The target is the fatty acid kinase subunit A-like middle domain-containing protein from Bacillota, possibly a single domain of it.

Target sequence: MLEFKYDTQLLIEGEDLDEDVISRYFTENFKGDCLLAVGDEELIKIHFHTNEPWKVLEYCATLGEIYDIVVEDMDRQSRGLKG

Starting antibody Fv, with heavy and light chains each numbered sequentially: VH: EVQLVQSGAEVKKPGSSVKVSCKASGGTFSYYAISWVRQAPGQGLEWMGGIYILFGVTNYAQKFQGRVTITADESTSTAYMELSSLRSEDTAVYYCARKGLGSSPERSISWGQGTLVTVSS VL: NFMLTQPHSVSESPGKTVTISCTRSSGSISRRFVYWYQQRPGSAPTTVIYRDDERPSGVPDRFSGSIDSSSNSASLTISGLKTEDEADYYCQSSASSSVLKVFGGGTKLTVL

This is the structural model for those sequences.
């Protein structure tokens, strides 16, 4: 049983993006682990393990255009099922 | 200190292709955003496209869409720009430029020395 | 789609101050960072201002950048002009909500 089952990945294309601000928001507002927020002021890649990926997507959509979105259930994958 | 070294000058015929290389040293190559910029004789700088190496994301100026391909080889720390269907108006110096990504990126943009591509019949 | 408009040329005497403008045709200049590059004849460009007003290491503090939202323009200001400042200068910014870049047409600075 994984503590956080959804592998959530996406790109954010926007303006004046700040990965430190984004990382702090994730730490303060979302339950999860394995946070990666890396990029520049125009494009940031997010990787995060969480049980509430819809909240992550909603926040990221306020920052810019989100795309290349992947949400996979790692707990299902660990049971040999499609995640 | 990050340095960008480009391949040497080339003379090409119309209708052919050219592939210019840009080898990076210093820093961590996968954390670079590489842009390609050209400058025709006596003209200004023109952005052609770029690549976010870590993400594998490429973007191209509309003018070059369909003719330009930007790639990177992490094993050699080298970015490439290939321009196809060359015309005489593609005669220019081609530059690569690099910006670092990450929480403490190098904020400045580093430039390669430029590669002259001459297209003549 | 947008354009960055720069004066074609500017000139000023050694020791004086010059300002090079960069006006954005659509979208707000203040919503995307502006970069400034110096290109001496026969050389590759080098960065003199990044992110509107920050100087790279090794760039003299007599180079400064600024943004004027009311005129929708950026400015490069060079004080204490030296003959070695004679070069072409380009501004650069990005399309709104995009990684696509646009350069200004360039300004030839002559130091008389």
């Amino acid at each position: 049983m994984l503590e956080f089952k959804y592998d959530t990945q996406l790109l954010i294309e926007g303006e004046d993006l700040d990965e430190d601000v984004i990382s702090r928001y994730f730490t303060e507002n979302f339950k999860g682990d394995c946070l990666l927020a890396v990029g520049d002021e125009e494009l940031i890649k997010i990787h995060f393990h969480t049980n509430e990926p819809w909240k992550v997507l909603e926040y990221c959509a306020t920052l810019g255009e989100i795309y290349d979105i992947v949400v996979e259930d790692m707990d299902r994958q660990s049971r040999g099922l499609k995640g | 200190e990050v340095q960008l070294v480009q391949s040497g000058a080339e003379v090409k015929k119309p209708g052919s292709s050219v592939k210019v290389s840009c080898k990076a040293s210093g820093g961590t190559f996968s954390y670079y955003a590489i842009s390609w910029v050209r400058q025709a004789p006596g003209q200004g700088l023109e952005w052609m496209g770029g690549i976010y190496i870590l993400f594998g994301v490429t973007n191209y100026a509309q003018k070059f869409q369909g003719r330009v391909t930007i790639t990177a080889d992490e094993s050699t720390s080298t970015a490439y720009m290939e321009l196809s269907s060359l015309r005489s108006e593609d005669t220019a110096v081609y530059y690569c430029a690099r910006k670092g990504l990450g929480s403490s990126p190098e904020r400045s943009i580093s430039w390669g020395q430029g590669t002259l591509v001459t297209v003549s019949s | 789609n947008f354009m960055l408009t720069q004066p074609h040329s500017v000139s000023e005497s050694p020791g004086k101050t010059v300002t090079i403008s960069c006006t954005r045709s659509s979208g707000s200049i203040s919503r995307r960072f502006v970069y400034w590059y110096q290109q001496r004849p026969g050389s590759a460009p080098t960065t003199v201002i990044y992110r509107d007003d920050e100087r790279p290491s090794g760039v003299p503090d007599r180079f400064s950048g600024s943004i004027d939202s009311s005129s929708n323009s950026a400015s490069l200001t060079i004080s204490g002009l030296k003959t070695e400042d004679e070069a072409d200068y380009y501004c650069q910014s990005s399309a709104s909500s995009s990684v696509l870049k646009v350069f200004g047409g360039g300004t030839k600075l002559t130091v008389l």

All structures and outcomes here are computed predictions rather than measurements, and real binding may differ.

## Light R32L and V99R

Is light R32L together with light V99R a neutral change for predicted binding?

Result: No, it is beneficial. Light Leu32 gives up arginine's salt bridge to target Glu42 and hydrogen bond to the target Gly14 backbone, resting instead against target Glu15 and Glu42. Light Arg99 trades valine's backbone hydrogen bond to target Glu13 for a salt bridge and also reaches target Leu43. A positive charge plausibly suits this acidic strand residue, but neither replacement can take sole credit. This mutant becomes the reference, the design that is edited next and used for comparison.

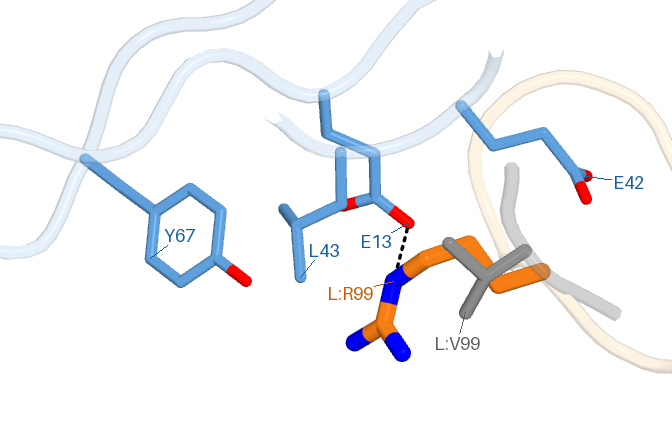
Light V99R, with the old side chain gray, the new one orange, and target Glu13, Glu42 and Leu43 blue. Only one of the repeated predictions is pictured each time, with dashes for its possible hydrogen bonds; a bond that most other predictions lack is treated as absent in the text.

## Heavy F55Y

Would heavy F55Y be expected to make the binder better?

Result: Probably not; it looks worse. Heavy Phe55 lies against target Leu11, Val38, Leu43 and Lys45, a largely nonpolar patch on the strands. Tyrosine adds hydrogen bonds to the target backbone but loses the packing against Val38. Those bonds may not repay the cost of stripping water from its hydroxyl.

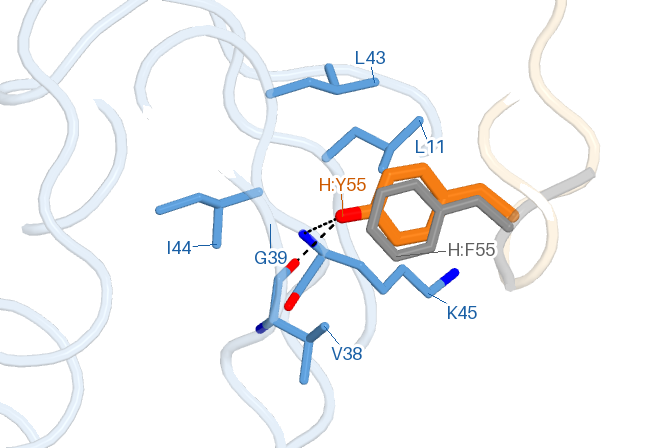
Heavy F55Y with target Leu11, Val38, Leu43 and Lys45.

## Heavy G102N and light S98N

With heavy G102N and light S98N, is predicted binding increased, decreased or unchanged?

Result: Essentially unchanged, so the reference stays. Heavy Asn102 keeps glycine's backbone hydrogen bond to target Gly39 and adds packing there and at target Asp40. Light Asn98 bonds through its backbone to target Glu13, which serine only grazes. Meanwhile heavy Lys99 and Leu101 stop packing against Asp40, so gains and losses may cancel.

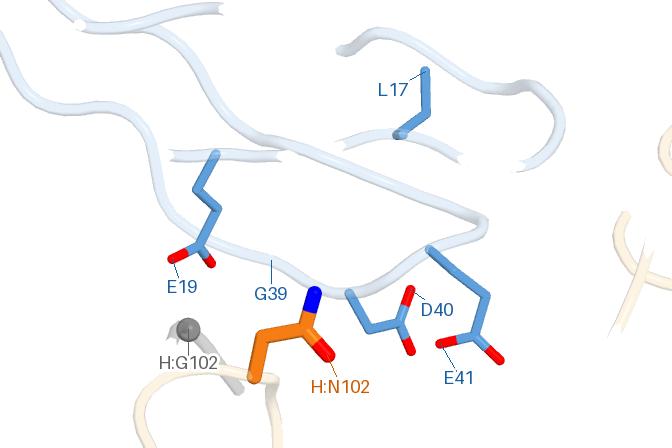
Heavy G102N with target Glu19, Gly39 and Asp40.

## Heavy G102S

If heavy G102S goes into the binder, is the modelled complex more or less stable?

Result: About equally stable, and glycine stays. Serine retains the backbone pairing with target Gly39, adds a side-chain hydrogen bond to it and touches target Glu19. Again heavy Lys99 and Leu101 lose their packing against target Asp40, suggesting another even trade.

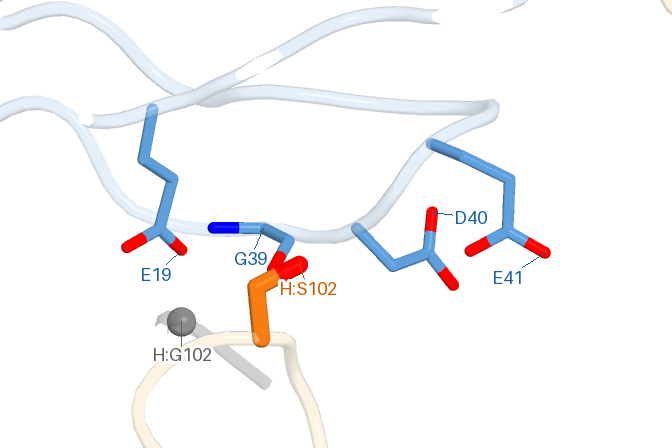
Heavy G102S with target Glu19, Gly39 and Asp40.

## Heavy F55W

If heavy F55W is made, does predicted binding suffer?

Result: Yes, it suffers. Tryptophan meets the same target residues as phenylalanine, so the contacts do not explain the loss. Since tyrosine also fares worse, the patch may prefer a compact ring with no polar atoms.

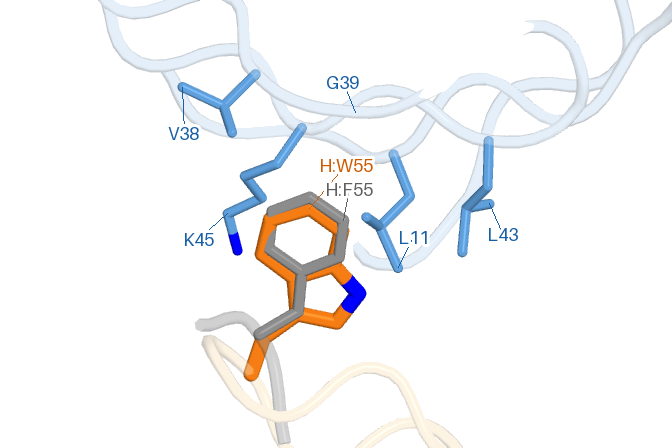
Heavy F55W with target Leu11, Val38, Leu43 and Lys45.

## Light S96R

Is the target predicted to be bound less tightly after light S96R?

Result: Yes, less tightly. Serine's hydrogen bond to target Glu15 becomes a salt bridge with some packing. However, light Leu32 and Arg99 lose their packing against target Glu42, and Arg99 also leaves target Leu43. Accommodating the long side chain may cost its neighbours more than the bridge returns.

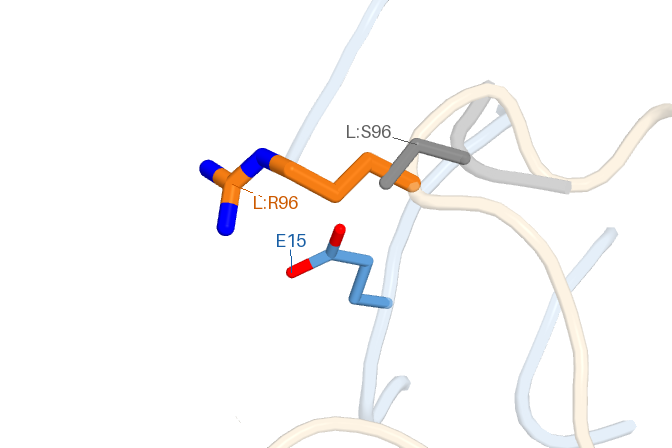
Light S96R with target Glu15.

## Light R31N and R99T

Are light R31N and R99T, taken together, neutral as far as computed binding goes?

Result: No, they are detrimental. Light Asn31 offers target Glu15 a hydrogen bond in place of a salt bridge. Light Thr99 still touches target Glu13 but loses the bridge to it and the contact with target Glu42 and Leu43. Removing positive charge beside these glutamates is a likely cause, though this mutant cannot divide the blame.

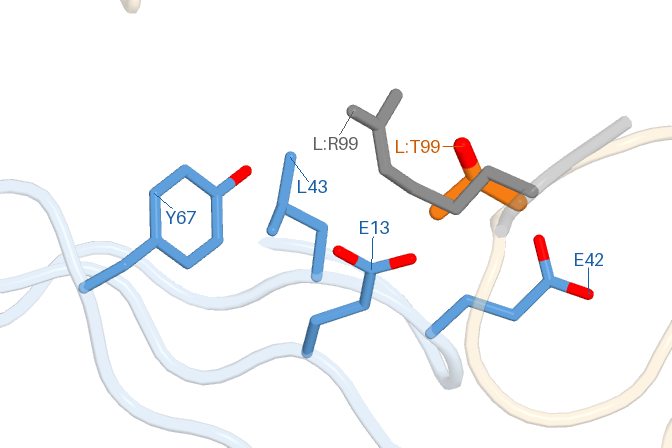
Light R99T with target Glu13, Glu42 and Leu43.

## Light K101R

Would light K101R give a better predicted binder?

Result: Probably not; it looks worse. Both lysine and arginine form a salt bridge with Glu42 in a target loop, so the contacts leave the difference unexplained. Equal charge does not make side chains interchangeable.

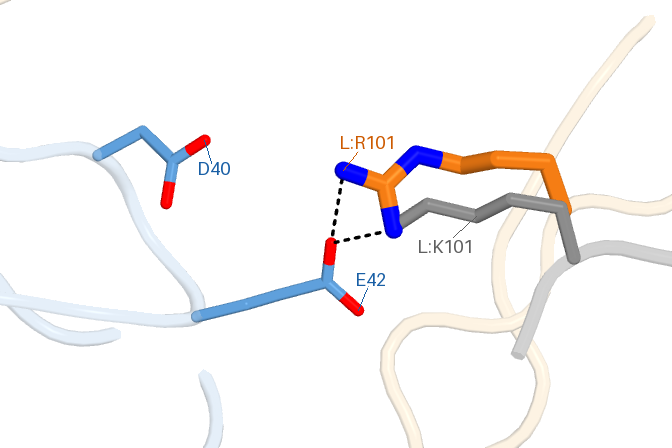
Light K101R with target Asp40 and Glu42.

## Light S98G

Does light S98G leave modelled binding increased, decreased or unchanged?

Result: Decreased. Serine only brushes target Glu13, whereas glycine makes a backbone hydrogen bond to it, but neighbouring light Arg99 stops packing against that glutamate. Glycine's flexibility may loosen the loop that presents the arginine.

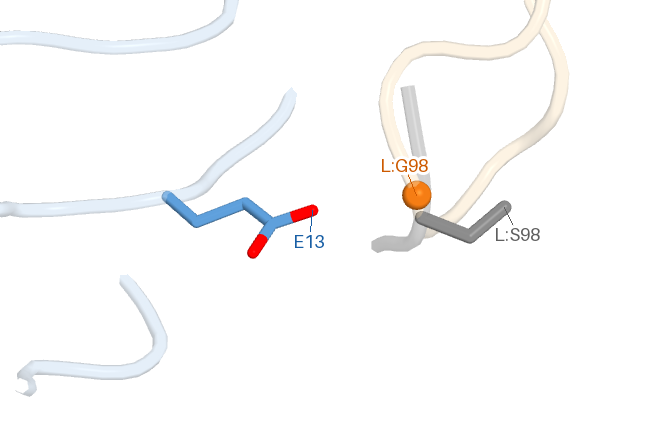
Light S98G with target Glu13.

## Heavy Y52V

With heavy Y52V in place, is the complex expected to be more or less stable?

Result: Far less stable. Heavy Tyr52 hydrogen-bonds to target Asp40 and lies against both it and target Leu43. The valine mutant cannot be placed reliably, so its contacts are unknown. Presumably a short, branched side chain replaces neither the ring's reach nor its hydroxyl.

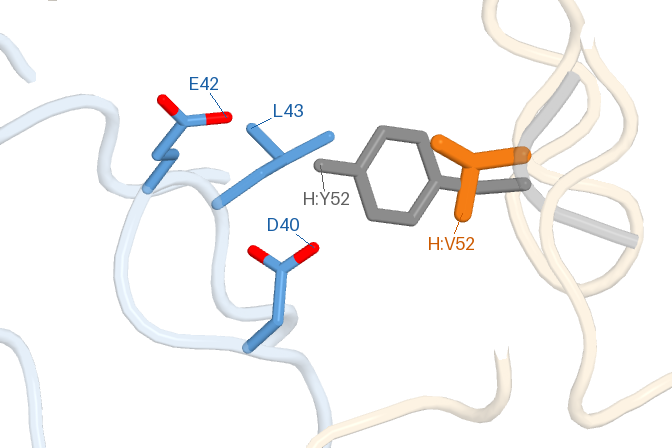
Heavy Y52V with target Asp40 and Leu43.

## Light L32K

Would light L32K hurt predicted binding?

Result: No, it holds steady, and leucine stays. Lysine keeps the contact with target Glu15 and exchanges packing against target Glu42 for a salt bridge. This position seems indifferent to charge, hinting that the earlier paired gain owes more to light V99R.

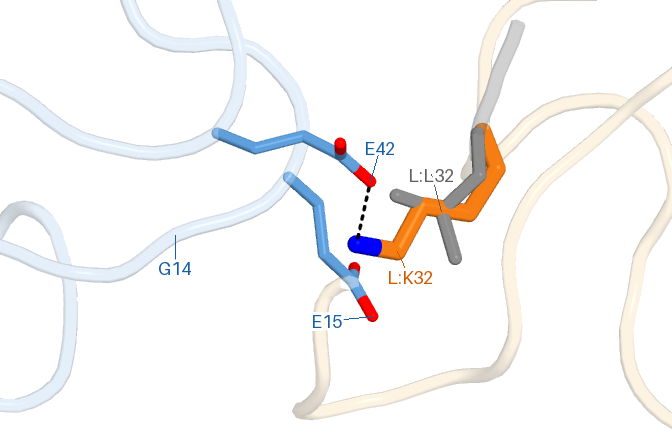
Light L32K with target Glu15 and Glu42.

## Heavy L101F

Should we expect the target to be held less tightly after heavy L101F?

Result: No, the prediction is tighter binding. Leucine touches target Gly39 and Asp40, while phenylalanine covers target Val38 and Gly39. A flat ring probably suits this nonpolar stretch of strand, where glycine leaves the backbone accessible. This mutant becomes the reference.

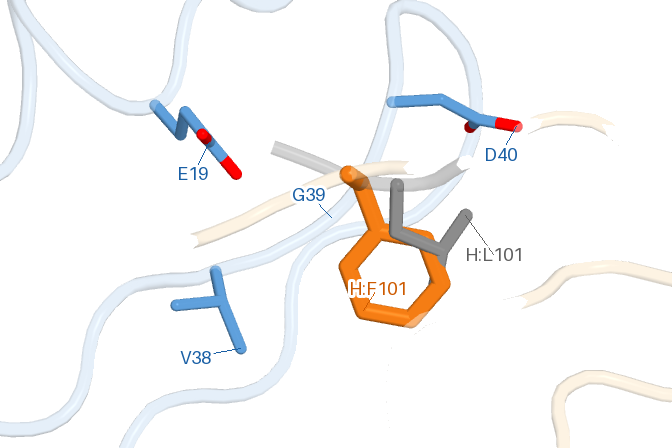
Heavy L101F with target Val38, Gly39 and Asp40.

## Light F33K

Is light F33K a neutral replacement for modelled binding?

Result: No, it is beneficial. Lysine preserves phenylalanine's packing against target Glu41 and adds a salt bridge to target Asp16. Elsewhere, heavy Arg107 gains a bridge to target Asp20. A hydrocarbon stem with a positive tip appears to suit these acidic loops, and this mutant is the new reference.

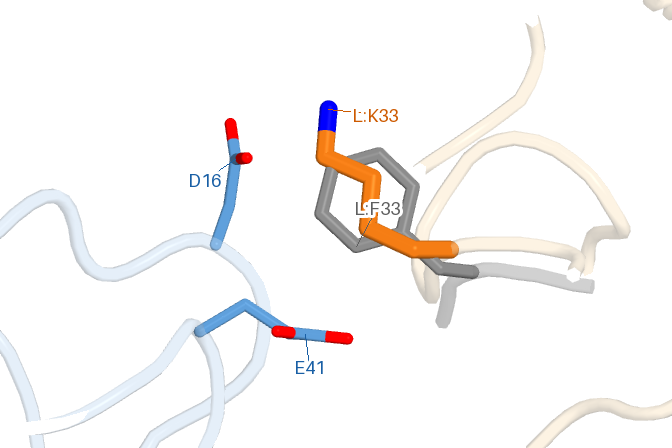
Light F33K with target Asp16 and Glu41.

## Light R31T

Would light R31T be predicted to improve the binder?

Result: Probably not; it looks unchanged, and arginine stays. Threonine rests against target Glu15 instead of forming a salt bridge, so that bridge seems dispensable. This points to light R99T as the costlier half of the earlier pair, although both the reference and the replacement at light position 31 differ.

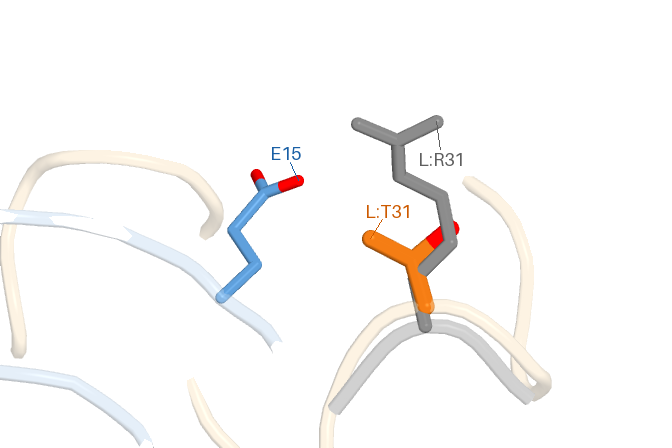
Light R31T with target Glu15.

## Heavy V57F

How would you classify predicted binding after heavy V57F: increased, decreased or unchanged?

Result: Greatly decreased. Valine and phenylalanine both touch target Leu43, so the contacts alone do not account for the drop. The ring may simply be too bulky for the space.

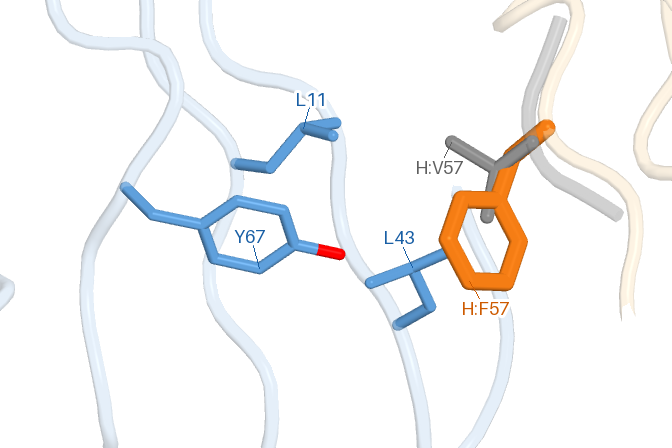
Heavy V57F with target Leu11, Leu43 and Tyr67.

## Heavy Y52F

Does heavy Y52F make the computed complex more or less stable?

Result: Less stable. The ring still lies against target Asp40 and Leu43, but the hydrogen bond to Asp40 disappears with the hydroxyl. The loss is milder than with valine, suggesting that ring and hydroxyl each contribute.

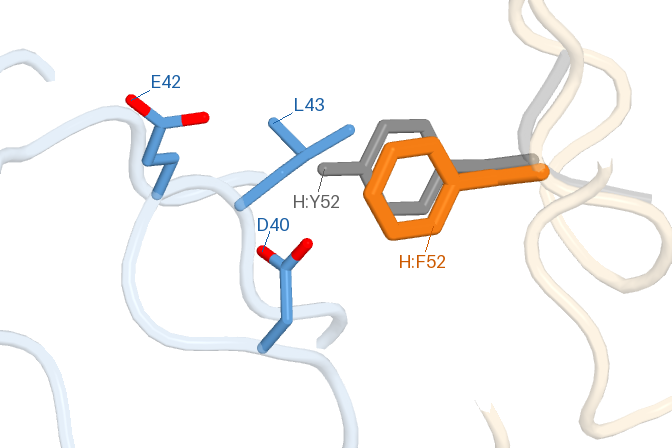
Heavy Y52F with target Asp40 and Leu43.

## Heavy G102A

If heavy G102A is introduced, is binding expected to suffer?

Result: Yes, it is. Glycine's backbone, in the current reference, hydrogen-bonds to Glu19 on a target helix. Alanine instead packs against Glu19 and pairs with the target Gly39 backbone. Heavy Ser103 gains hydrogen bonds to Glu19, but heavy Arg107 loses its salt bridges to target Glu19 and Asp20, and heavy Phe55 leaves target Ile44. Since asparagine and serine are tolerated in an earlier reference, the cost may come from disturbing the present loop arrangement rather than from size itself.

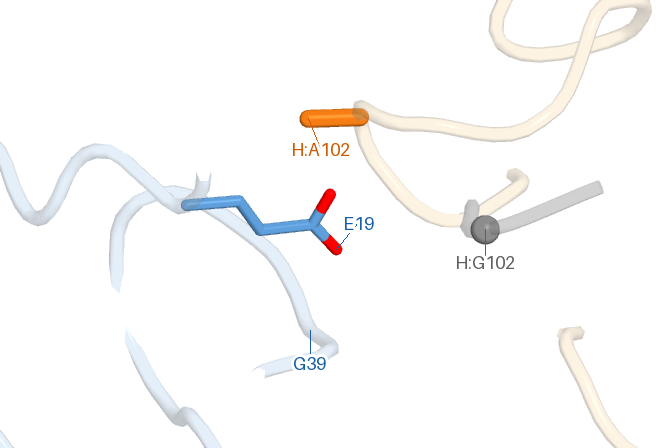
Heavy G102A with target Glu19 and Gly39, the old binder laid onto the new pose.

## Heavy L54I

Is the modelled hold on the target weaker after heavy L54I?

Result: Yes, it is weaker. Leucine only skims target Leu36 and Val38, and isoleucine makes no lasting contact. Heavy Phe55 also loses touch with target Ile44, and heavy Arg107 loses its bridge to target Asp20. Branching closer to the backbone may shift the loop and the way the binder sits.

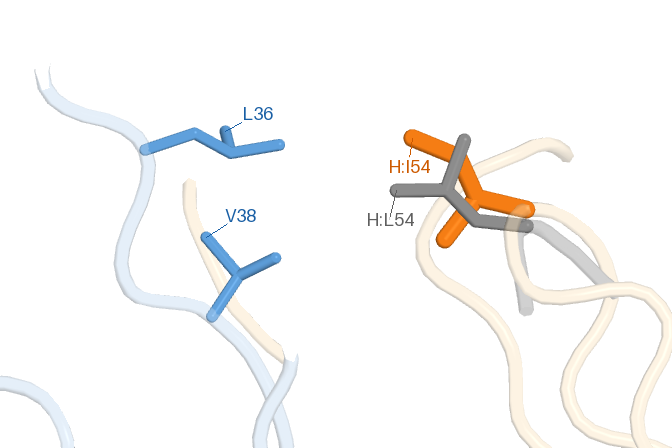
Heavy L54I with target Leu36 and Val38.

## What the target wants

The best design carries heavy L101F and light R32L, F33K and V99R. It is predicted to be far better than the start, and its interface is modelled with confidence.

Final sequence: VH: EVQLVQSGAEVKKPGSSVKVSCKASGGTFSYYAISWVRQAPGQGLEWMGGIYILFGVTNYAQKFQGRVTITADESTSTAYMELSSLRSEDTAVYYCARKGFGSSPERSISWGQGTLVTVSS VL: NFMLTQPHSVSESPGKTVTISCTRSSGSISRLKVYWYQQRPGSAPTTVIYRDDERPSGVPDRFSGSIDSSSNSASLTISGLKTEDEADYYCQSSASSSRLKVFGGGTKLTVL

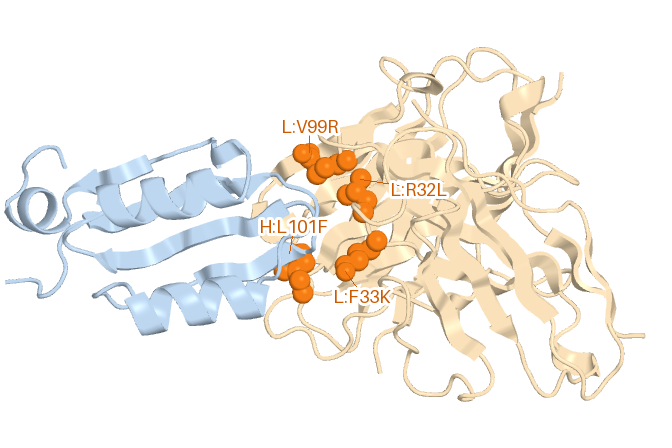
The final complex, with the target pale blue, the binder pale orange and side chains that differ from the start as orange spheres.

The predictions favor closely fitted heavy-chain side chains on the target's strands. Heavy Phe55 covers the patch around target Leu11, Val38 and Leu43, heavy Phe101 covers target Val38 and Gly39, and small heavy Val57 sits beside target Leu43. Heavy Tyr52 seems to need both ring and hydroxyl at target Asp40.

Around this core, they favor well-placed positive charges: light Lys33, Arg99 and Lys101 facing target Asp16, Glu13 and Glu42, respectively. Heavy Lys99 bridges to target Asp40 and Glu41, and heavy Arg107 to target Glu19 and Asp20, though neither is tested by replacement. Charge appears optional at light positions 31 and 32.

The predictions argue most strongly against valine at heavy position 52 and phenylalanine at heavy 57. They also disfavor larger or more polar rings at heavy 55 and arginine at light 96 or 101. They favor keeping heavy Leu54, heavy Gly102 and light Ser98, where even a small replacement can cost contacts elsewhere in the interface.